Q: The target is the archaeal replication protein RepA: MRYRSVEKDIVEIKEDDKRVSIVGTVVRKNTTKYSMIVDDGTGEIEVYTDTLFDIGNLVRVIGRIFKDDTSRLSINAEIVQDFSGFDVALYQKVRIMEGKL

The starting nanobody, numbered sequentially along its chain, is: EVQLVESGGGVVQPGGSLRLSCAASGFTFSTYGMYWYRQAAGIERELIAAIFPLGGTYYVDSVKGRFTISRDNSENTMYLQMNSLRAEDTGLYYCAREKDPDWVSLYEEYFDSWGQGTLVTVSS

Folding the sequences together gives this model.
């Protein structure tokens, strides 16, 4: 594997991160260019993917960072997973205990 | 100017039905996603259902199987058929329009037009 994804809060994402993993809620969908906006409570980011999830779904997104047409950072998704049964509070607690936040 | 006018609210017993209408004017109705929101007392407005320009629909889990959103583009009107009503469905029901016709959005900051609301009361 050439790149490992870095688990991040959306507000922390930088152009140099290359490949990231985020967890957030789908808050907006664009049906003409096959993208969705994901919000993790720290920020919003556009995620490009062929498989759009429903508004309100909690998802995990793993993908590559790029600048879109508006020069904003976006994710070209490699994996999008339905996390709707996932305990986000416990996940964040585990990340803090591991020293990753 | 964009106008959205809801109608069809009223008082109904649990298990009953109501049909809400949202009459739209001042824009090309057929190209916009349209939305139903509701607001119970002391709670923020919540998304109930959406209907996309190409006919797809979305429902929150709490209303799936009980509510049906539809639209008639020739009449510039959206509908919400509400069946098997419960006390928790009581609230002020609003229709709304997304400011960008290519998007469907959860957050009301992306909506630029709202109706005044129609009151639905479900009481025994």
């Amino acid at each position: 594997m050439r790149y490992r994804s870095v688990e991040k809060d959306i507000v922390e994402i930088k152009e140099d991160d290359k490949r990231v993993s985020i967890v957030g809620t789908v808050v907006r969908k664009n049906t003409t260019k096959y993208s969705m906006i994901v919000d993790d409570g720290t920020g919003e980011i556009e995620v490009y993917t062929d498989t759009l999830f429903d508004i309100g779904n909690l998802v995990r997104v793993i993908g590559r960072i790029f600048k879109d047409d508006t020069s904003r950072l976006s994710i070209n998704a490699e994996i999008v997973q339905d996390f709707s049964g996932f305990d986000v509070a416990l996940y964040q607690k585990v990340r803090i205990m591991e020293g990753k936040l | 100017e964009v106008q959205l006018v809801e109608s069809g609210g009223g008082v109904v017993q649990p298990g009953g039905s109501l049909r809400l209408s949202c009459a739209a004017s001042g824009f090309t109705f057929s190209t916009y996603g349209m939305y139903w929101y509701r607001q119970a007392a002391g709670i923020e407005r919540e998304l109930i259902a959406a209907i996309f320009p190409l006919g797809g629909t979305y429902y929150v889990d709490s209303v799936k199987g009980r509510f049906t959103i539809s639209r008639d583009n020739s009449e510039n009107t959206m509908y919400l058929q509400m069946n098997s009503l419960r006390a928790e469905d009581t609230g002020l029901y609003y229709c709304a329009r997304e400011k960008d016709p290519d998007w469907v959005s959860l957050y009301e900051e992306y909506f630029d037009s709202w109706g005044q609301g129609t009151l639905v009361t479900v009481s025994s």

A: All structures and binding outcomes here are computed predictions, not experimental measurements.

Q: What does L106V do in the binder's CDR3 loop?

A: Predicted affinity falls. Leu106 makes a backbone-to-backbone hydrogen bond with target Val27 and rests against target Val27 and Ile55. With valine, the binder cannot be placed reliably, perhaps because the shorter side chain fails to reach across this hydrophobic patch.

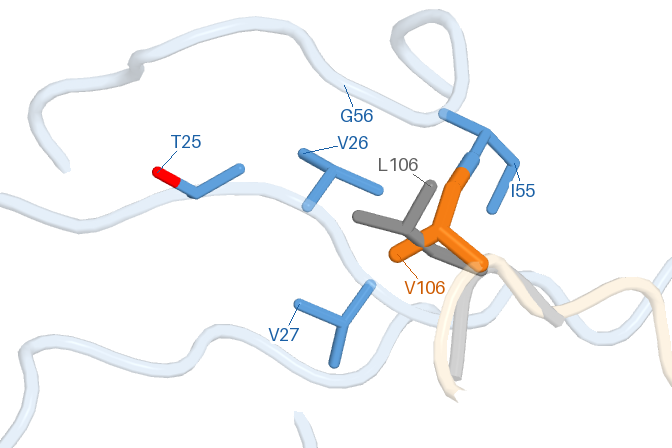
L106V near target Val27 and Ile55, with the old side chain gray, the new one orange and target residues blue. Each close-up shows one of several predicted models, with close polar atoms joined by dashes; the text counts only contacts that most of the models share.

Q: And Y58G, in CDR2?

A: Predicted binding is reduced. Tyr58 lies against target Asp54 and Ile55 and hydrogen-bonds to the latter's backbone. Glycine has no side chain to do either, which may explain why no dependable complex emerges.

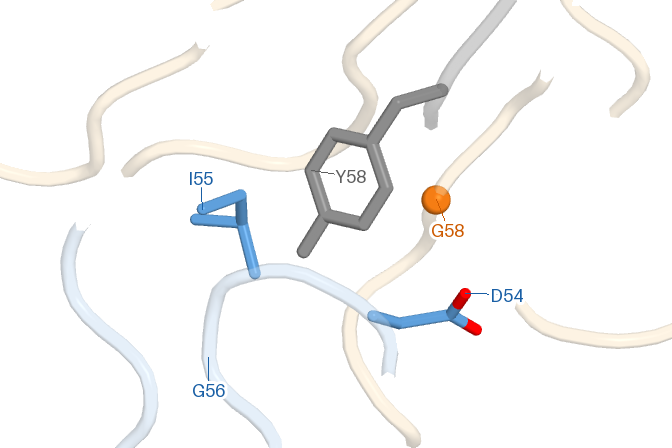
Y58G beside target Asp54 and Ile55.

Q: Back in CDR3, how does S105A fare?

A: It is computed to be unfavorable. Ser105 touches target Arg28 and hydrogen-bonds to it. Alanine leaves the binding geometry uncertain, suggesting that the serine hydroxyl matters.

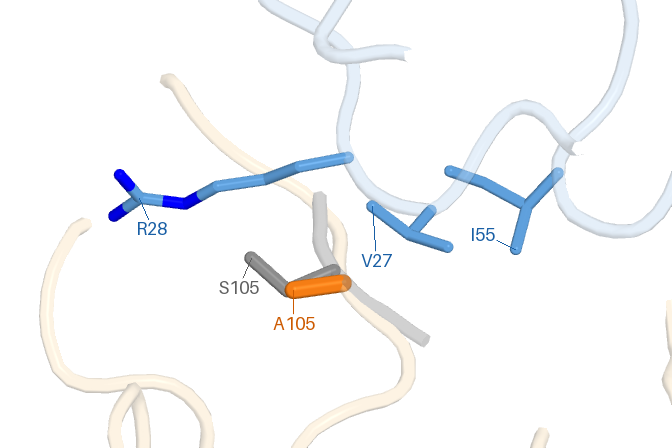
S105A near target Val27 and Arg28.

Q: What about Y110S, further along that loop?

A: The modelled interaction gets weaker. Tyr110 leans on target Arg28 and hydrogen-bonds to target Glu44. Serine keeps a hydroxyl but probably lacks the reach for these contacts, and the design has no reliable placement.

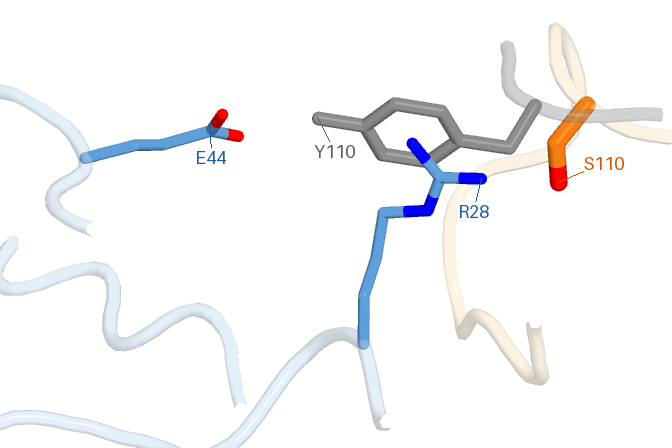
Y110S with target Arg28 and Glu44.

Q: What happens with an aromatic ring at binder position 106, L106F?

A: It is predicted to destabilize the complex. The structure is too uncertain to assign new contacts, but a rigid ring may fit poorly where leucine meets target Val27 and Ile55.

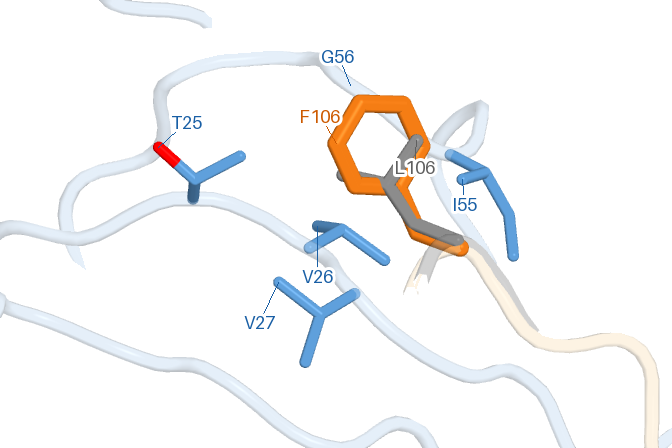
L106F near target Val27 and Ile55.

Q: And leucine's isomer, L106I?

A: Predicted affinity falls here too, again without a trustworthy structure. Isoleucine matches leucine in size but branches closer to the backbone. Taken with valine and phenylalanine, this suggests that the target patch selects for shape as well as hydrophobicity.

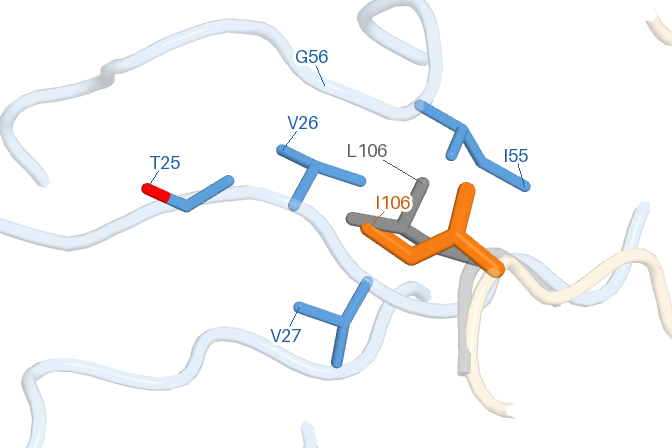
L106I near target Val27 and Ile55.

Q: What does the neighboring substitution Y107N do?

A: It reduces predicted binding. Tyr107 contacts target Val27 and Asp39 and hydrogen-bonds to the aspartate. Asparagine can form hydrogen bonds but probably cannot replace the ring's surface, and where this design sits is unclear.

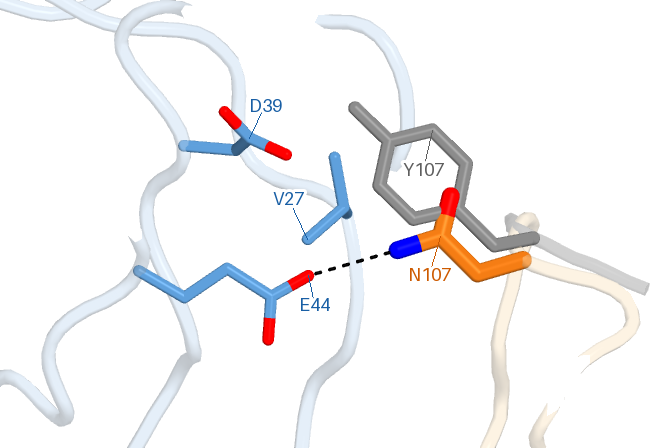
Y107N with target Val27, Asp39 and Glu44.

Q: How about E98D, near the start of CDR3?

A: Predicted affinity rises, and this design becomes the parent sequence. Asp98 keeps glutamate's salt bridge to target Arg28, and binder Asp100 gains one to the same arginine. The shorter acid may let the loop settle around that positive charge. This apparently outweighs two costs: binder Lys99 now lies near the like-charged Arg28, and binder Tyr107 loses its hydrogen bond to target Asp39.

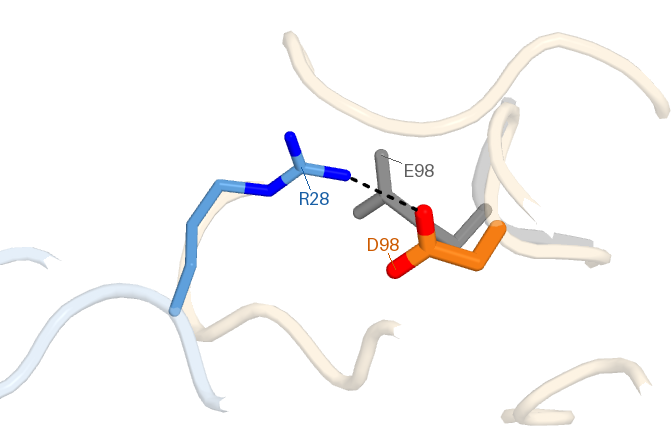
E98D at target Arg28, with the old binder laid onto the new pose.

Q: What follows from V104W, in the middle of the loop?

A: The modelled interaction weakens. Tryptophan keeps valine's backbone hydrogen bond with target Lys29 and adds packing against target Lys29 and Ile55. Binder Trp103 also reaches target Lys33, while binder Asp102 leaves target Thr32. These contacts do not readily explain the decline.

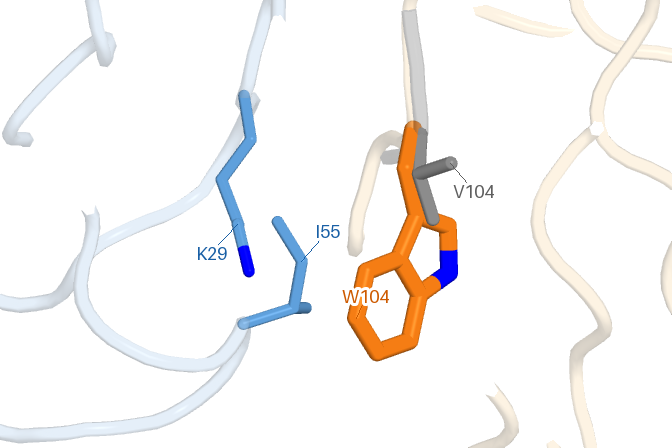
V104W beside target Lys29 and Ile55.

Q: And D98V?

A: Predicted affinity falls sharply, and the binder has no convincing placement. Valine cannot make Asp98's salt bridge to target Arg28, and a branched, nonpolar group probably suits this charged site poorly.

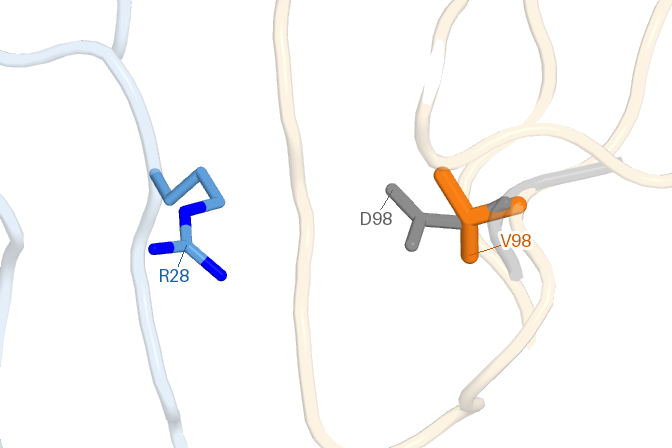
D98V near target Arg28.

Q: What does K99R do next door?

A: Predicted binding is essentially unchanged, so the parent sequence keeps lysine. Either residue puts a positive charge near target Arg28, presumably leaving any repulsion in place.

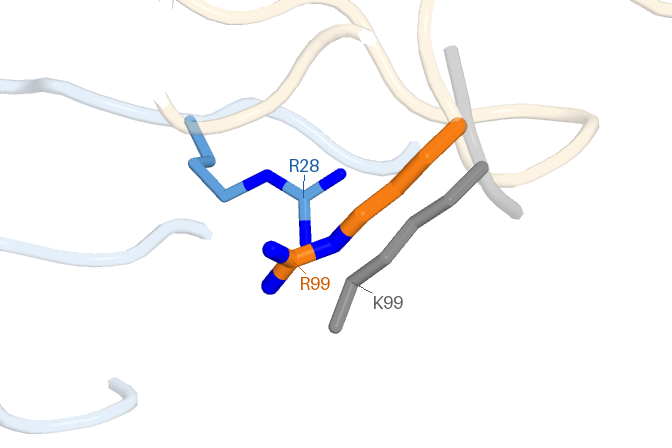
K99R near target Arg28.

Q: How does S105W compare with the parent sequence?

A: It is computed to be strongly unfavorable. Serine fits against target Arg28 and hydrogen-bonds to it, in a space that may be too tight for tryptophan. No reliable structure is available to confirm that crowding.

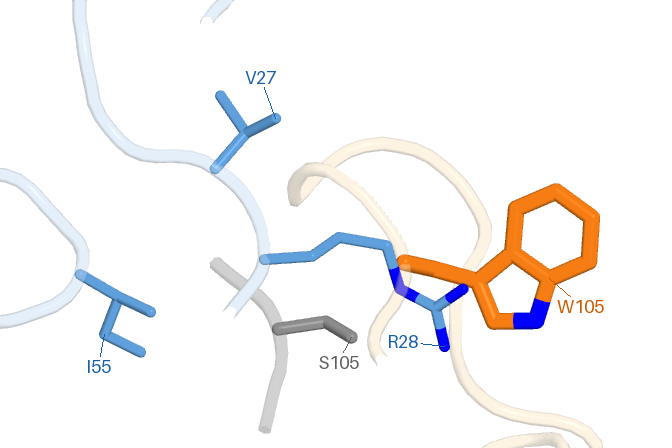
S105W laid onto the earlier design's pose, with target Val27, Arg28 and Ile55.

Q: What about the CDR3 charge reversal E109K?

A: It is predicted to stabilize the complex and joins E98D in the parent sequence. Glu109 sits close to target Glu44, whereas Lys109 forms a salt bridge with it, likely turning repulsion into attraction. Binder Tyr107 also regains its packing and hydrogen bond with target Asp39.

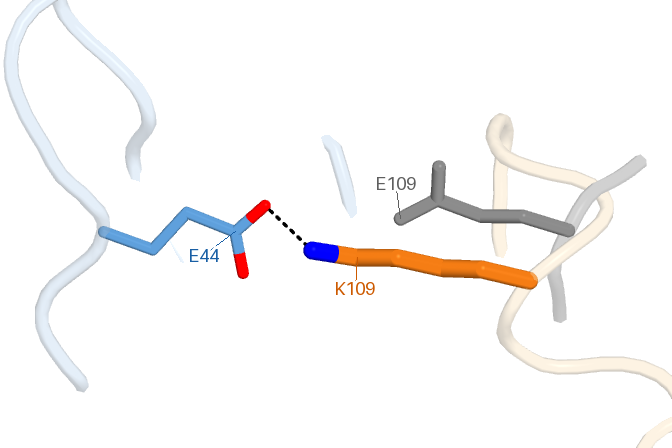
E109K beside target Glu44.

Q: And a positive charge at the adjacent position, Y110R?

A: Predicted binding is greatly reduced, and the geometry becomes uncertain. Tyr110 touches both Arg28 and Glu44 on the target. Arginine might suit the glutamate, but it gives up the aromatic ring and could repel Arg28.

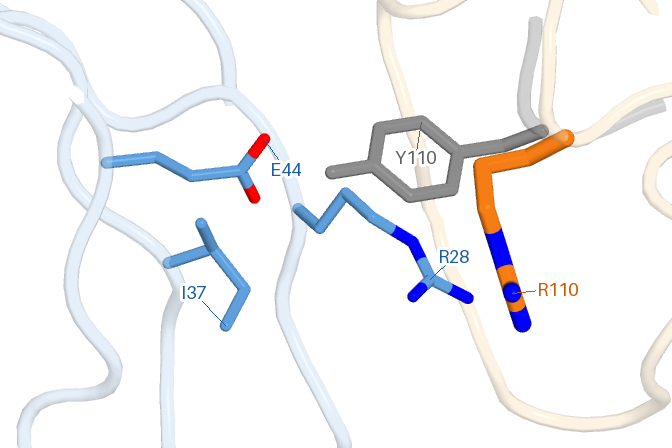
Y110R with target Arg28, Ile37 and Glu44.

Q: What is the effect of D98G?

A: Predicted affinity falls. Gly98 makes no steady target contact, so this position's salt bridge to target Arg28 is gone. Elsewhere, binder Pro101 and Asp102 gain backbone hydrogen bonds to target Thr31, binder Trp103 meets target Met36, and binder Lys99 moves away from Arg28. These shifts apparently fail to compensate, and Asp102 also loses contact with target Thr32.

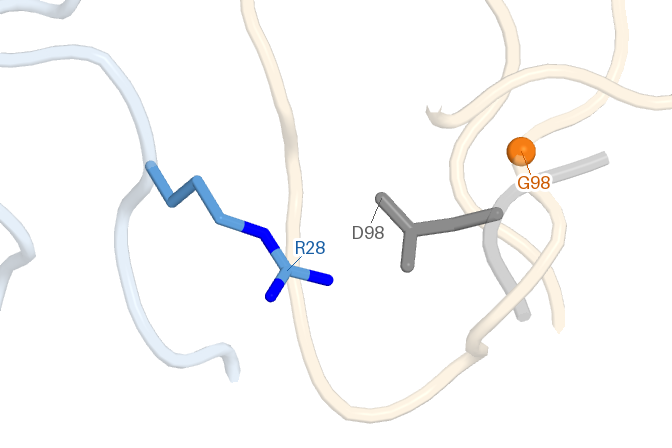
D98G near target Arg28.

Q: How does Y107T turn out?

A: The modelled interaction gets much weaker. Threonine still touches target Val27 but loses tyrosine's packing and hydrogen bond with target Asp39. New contacts from binder Asp102 and Val104 do not offset this. As with asparagine, the side chain seems too short to do tyrosine's job.

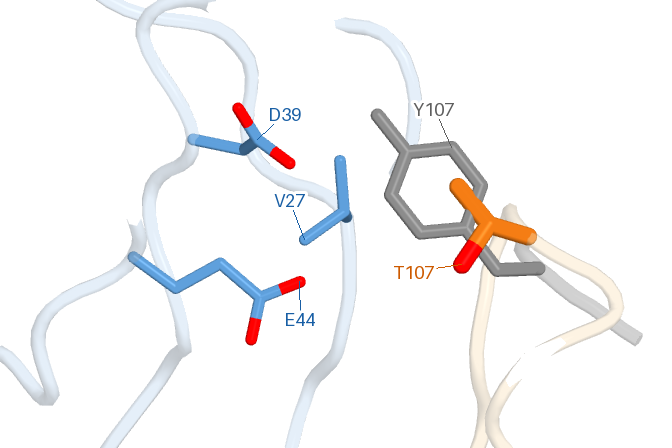
Y107T with target Val27, Asp39 and Glu44.

Q: What about V104E?

A: Predicted binding is improved, and the substitution enters the parent sequence. Glu104 keeps the backbone hydrogen bond with target Lys29, packs against target Lys29 and Ile55, and adds a salt bridge to the lysine. Binder Asp102 loses contact with target Thr32. Tryptophan makes similar packing contacts without benefit, so charge pairing is the likely difference.

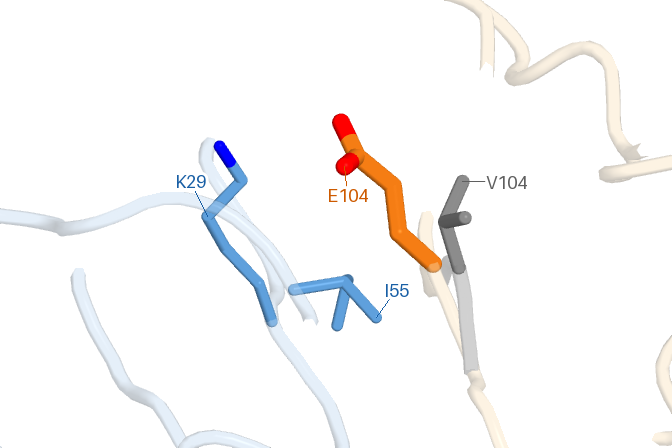
V104E beside target Lys29 and Ile55.

Q: And S105T?

A: Predicted affinity stays about level, so serine is retained. Thr105 still touches target Arg28 but hydrogen-bonds to the backbone of target Val27 instead. Binder Trp103 gains contacts with target Lys33 and Glu46, as does binder Tyr107 with target Ile55. Meanwhile, binder Glu104 loses its salt bridge and its Ile55 contact, and binder Leu106 loses its backbone hydrogen bond. The gains and losses may roughly cancel.

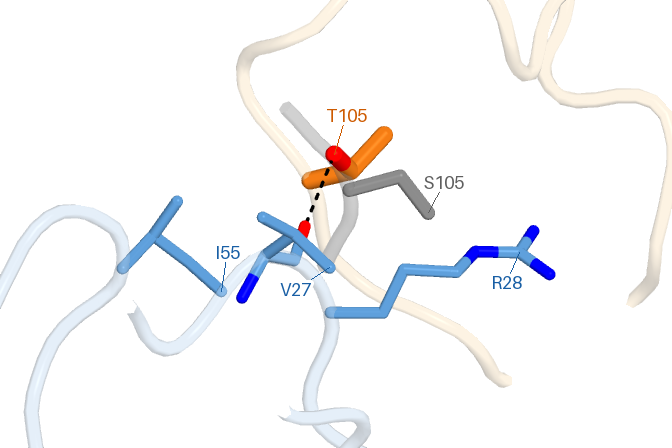
S105T near target Val27, Arg28 and Ile55.

Q: Which design is best overall?

A: The one carrying E98D, V104E and E109K. Its predicted binding is greatly improved over the start, with moderate confidence in the modelled interface. Its sequence is: EVQLVESGGGVVQPGGSLRLSCAASGFTFSTYGMYWYRQAAGIERELIAAIFPLGGTYYVDSVKGRFTISRDNSENTMYLQMNSLRAEDTGLYYCARDKDPDWESLYEKYFDSWGQGTLVTVSS

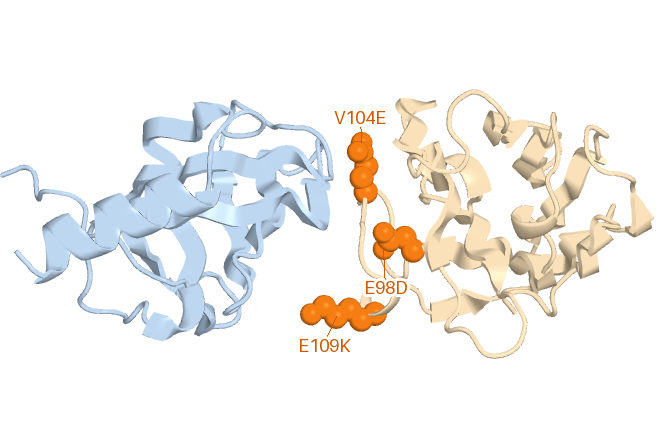
The final complex, with the target pale blue, the binder pale orange and the side chains of E98D, V104E and E109K as orange spheres.

Q: What does this target want from a binder?

A: The predictions favor a CDR3 that complements the target's charges: aspartates at 98 and 100 for target Arg28, glutamate at 104 for target Lys29, and lysine at 109 for target Glu44. The backbones of binder residues 104 and 106 pair with the target strand at Lys29 and Val27, while binder Trp103, never substituted here, covers target Arg28, Lys29, Asn30 and Ile37.

They also favor a small hydroxyl-bearing residue at binder position 105, leucine at 106, and tyrosines at 107 and 110, each combining packing with a hydrogen bond to an acid. Binder Tyr58 is preferred over glycine in the starting design, although it is not among the final contacts.

The changes to avoid in the binder, by these predictions, are removing the acid at 98, putting tryptophan at 104 or 105, dropping the hydroxyl at 105, reshaping Leu106, shortening the tyrosines, and placing arginine at 110.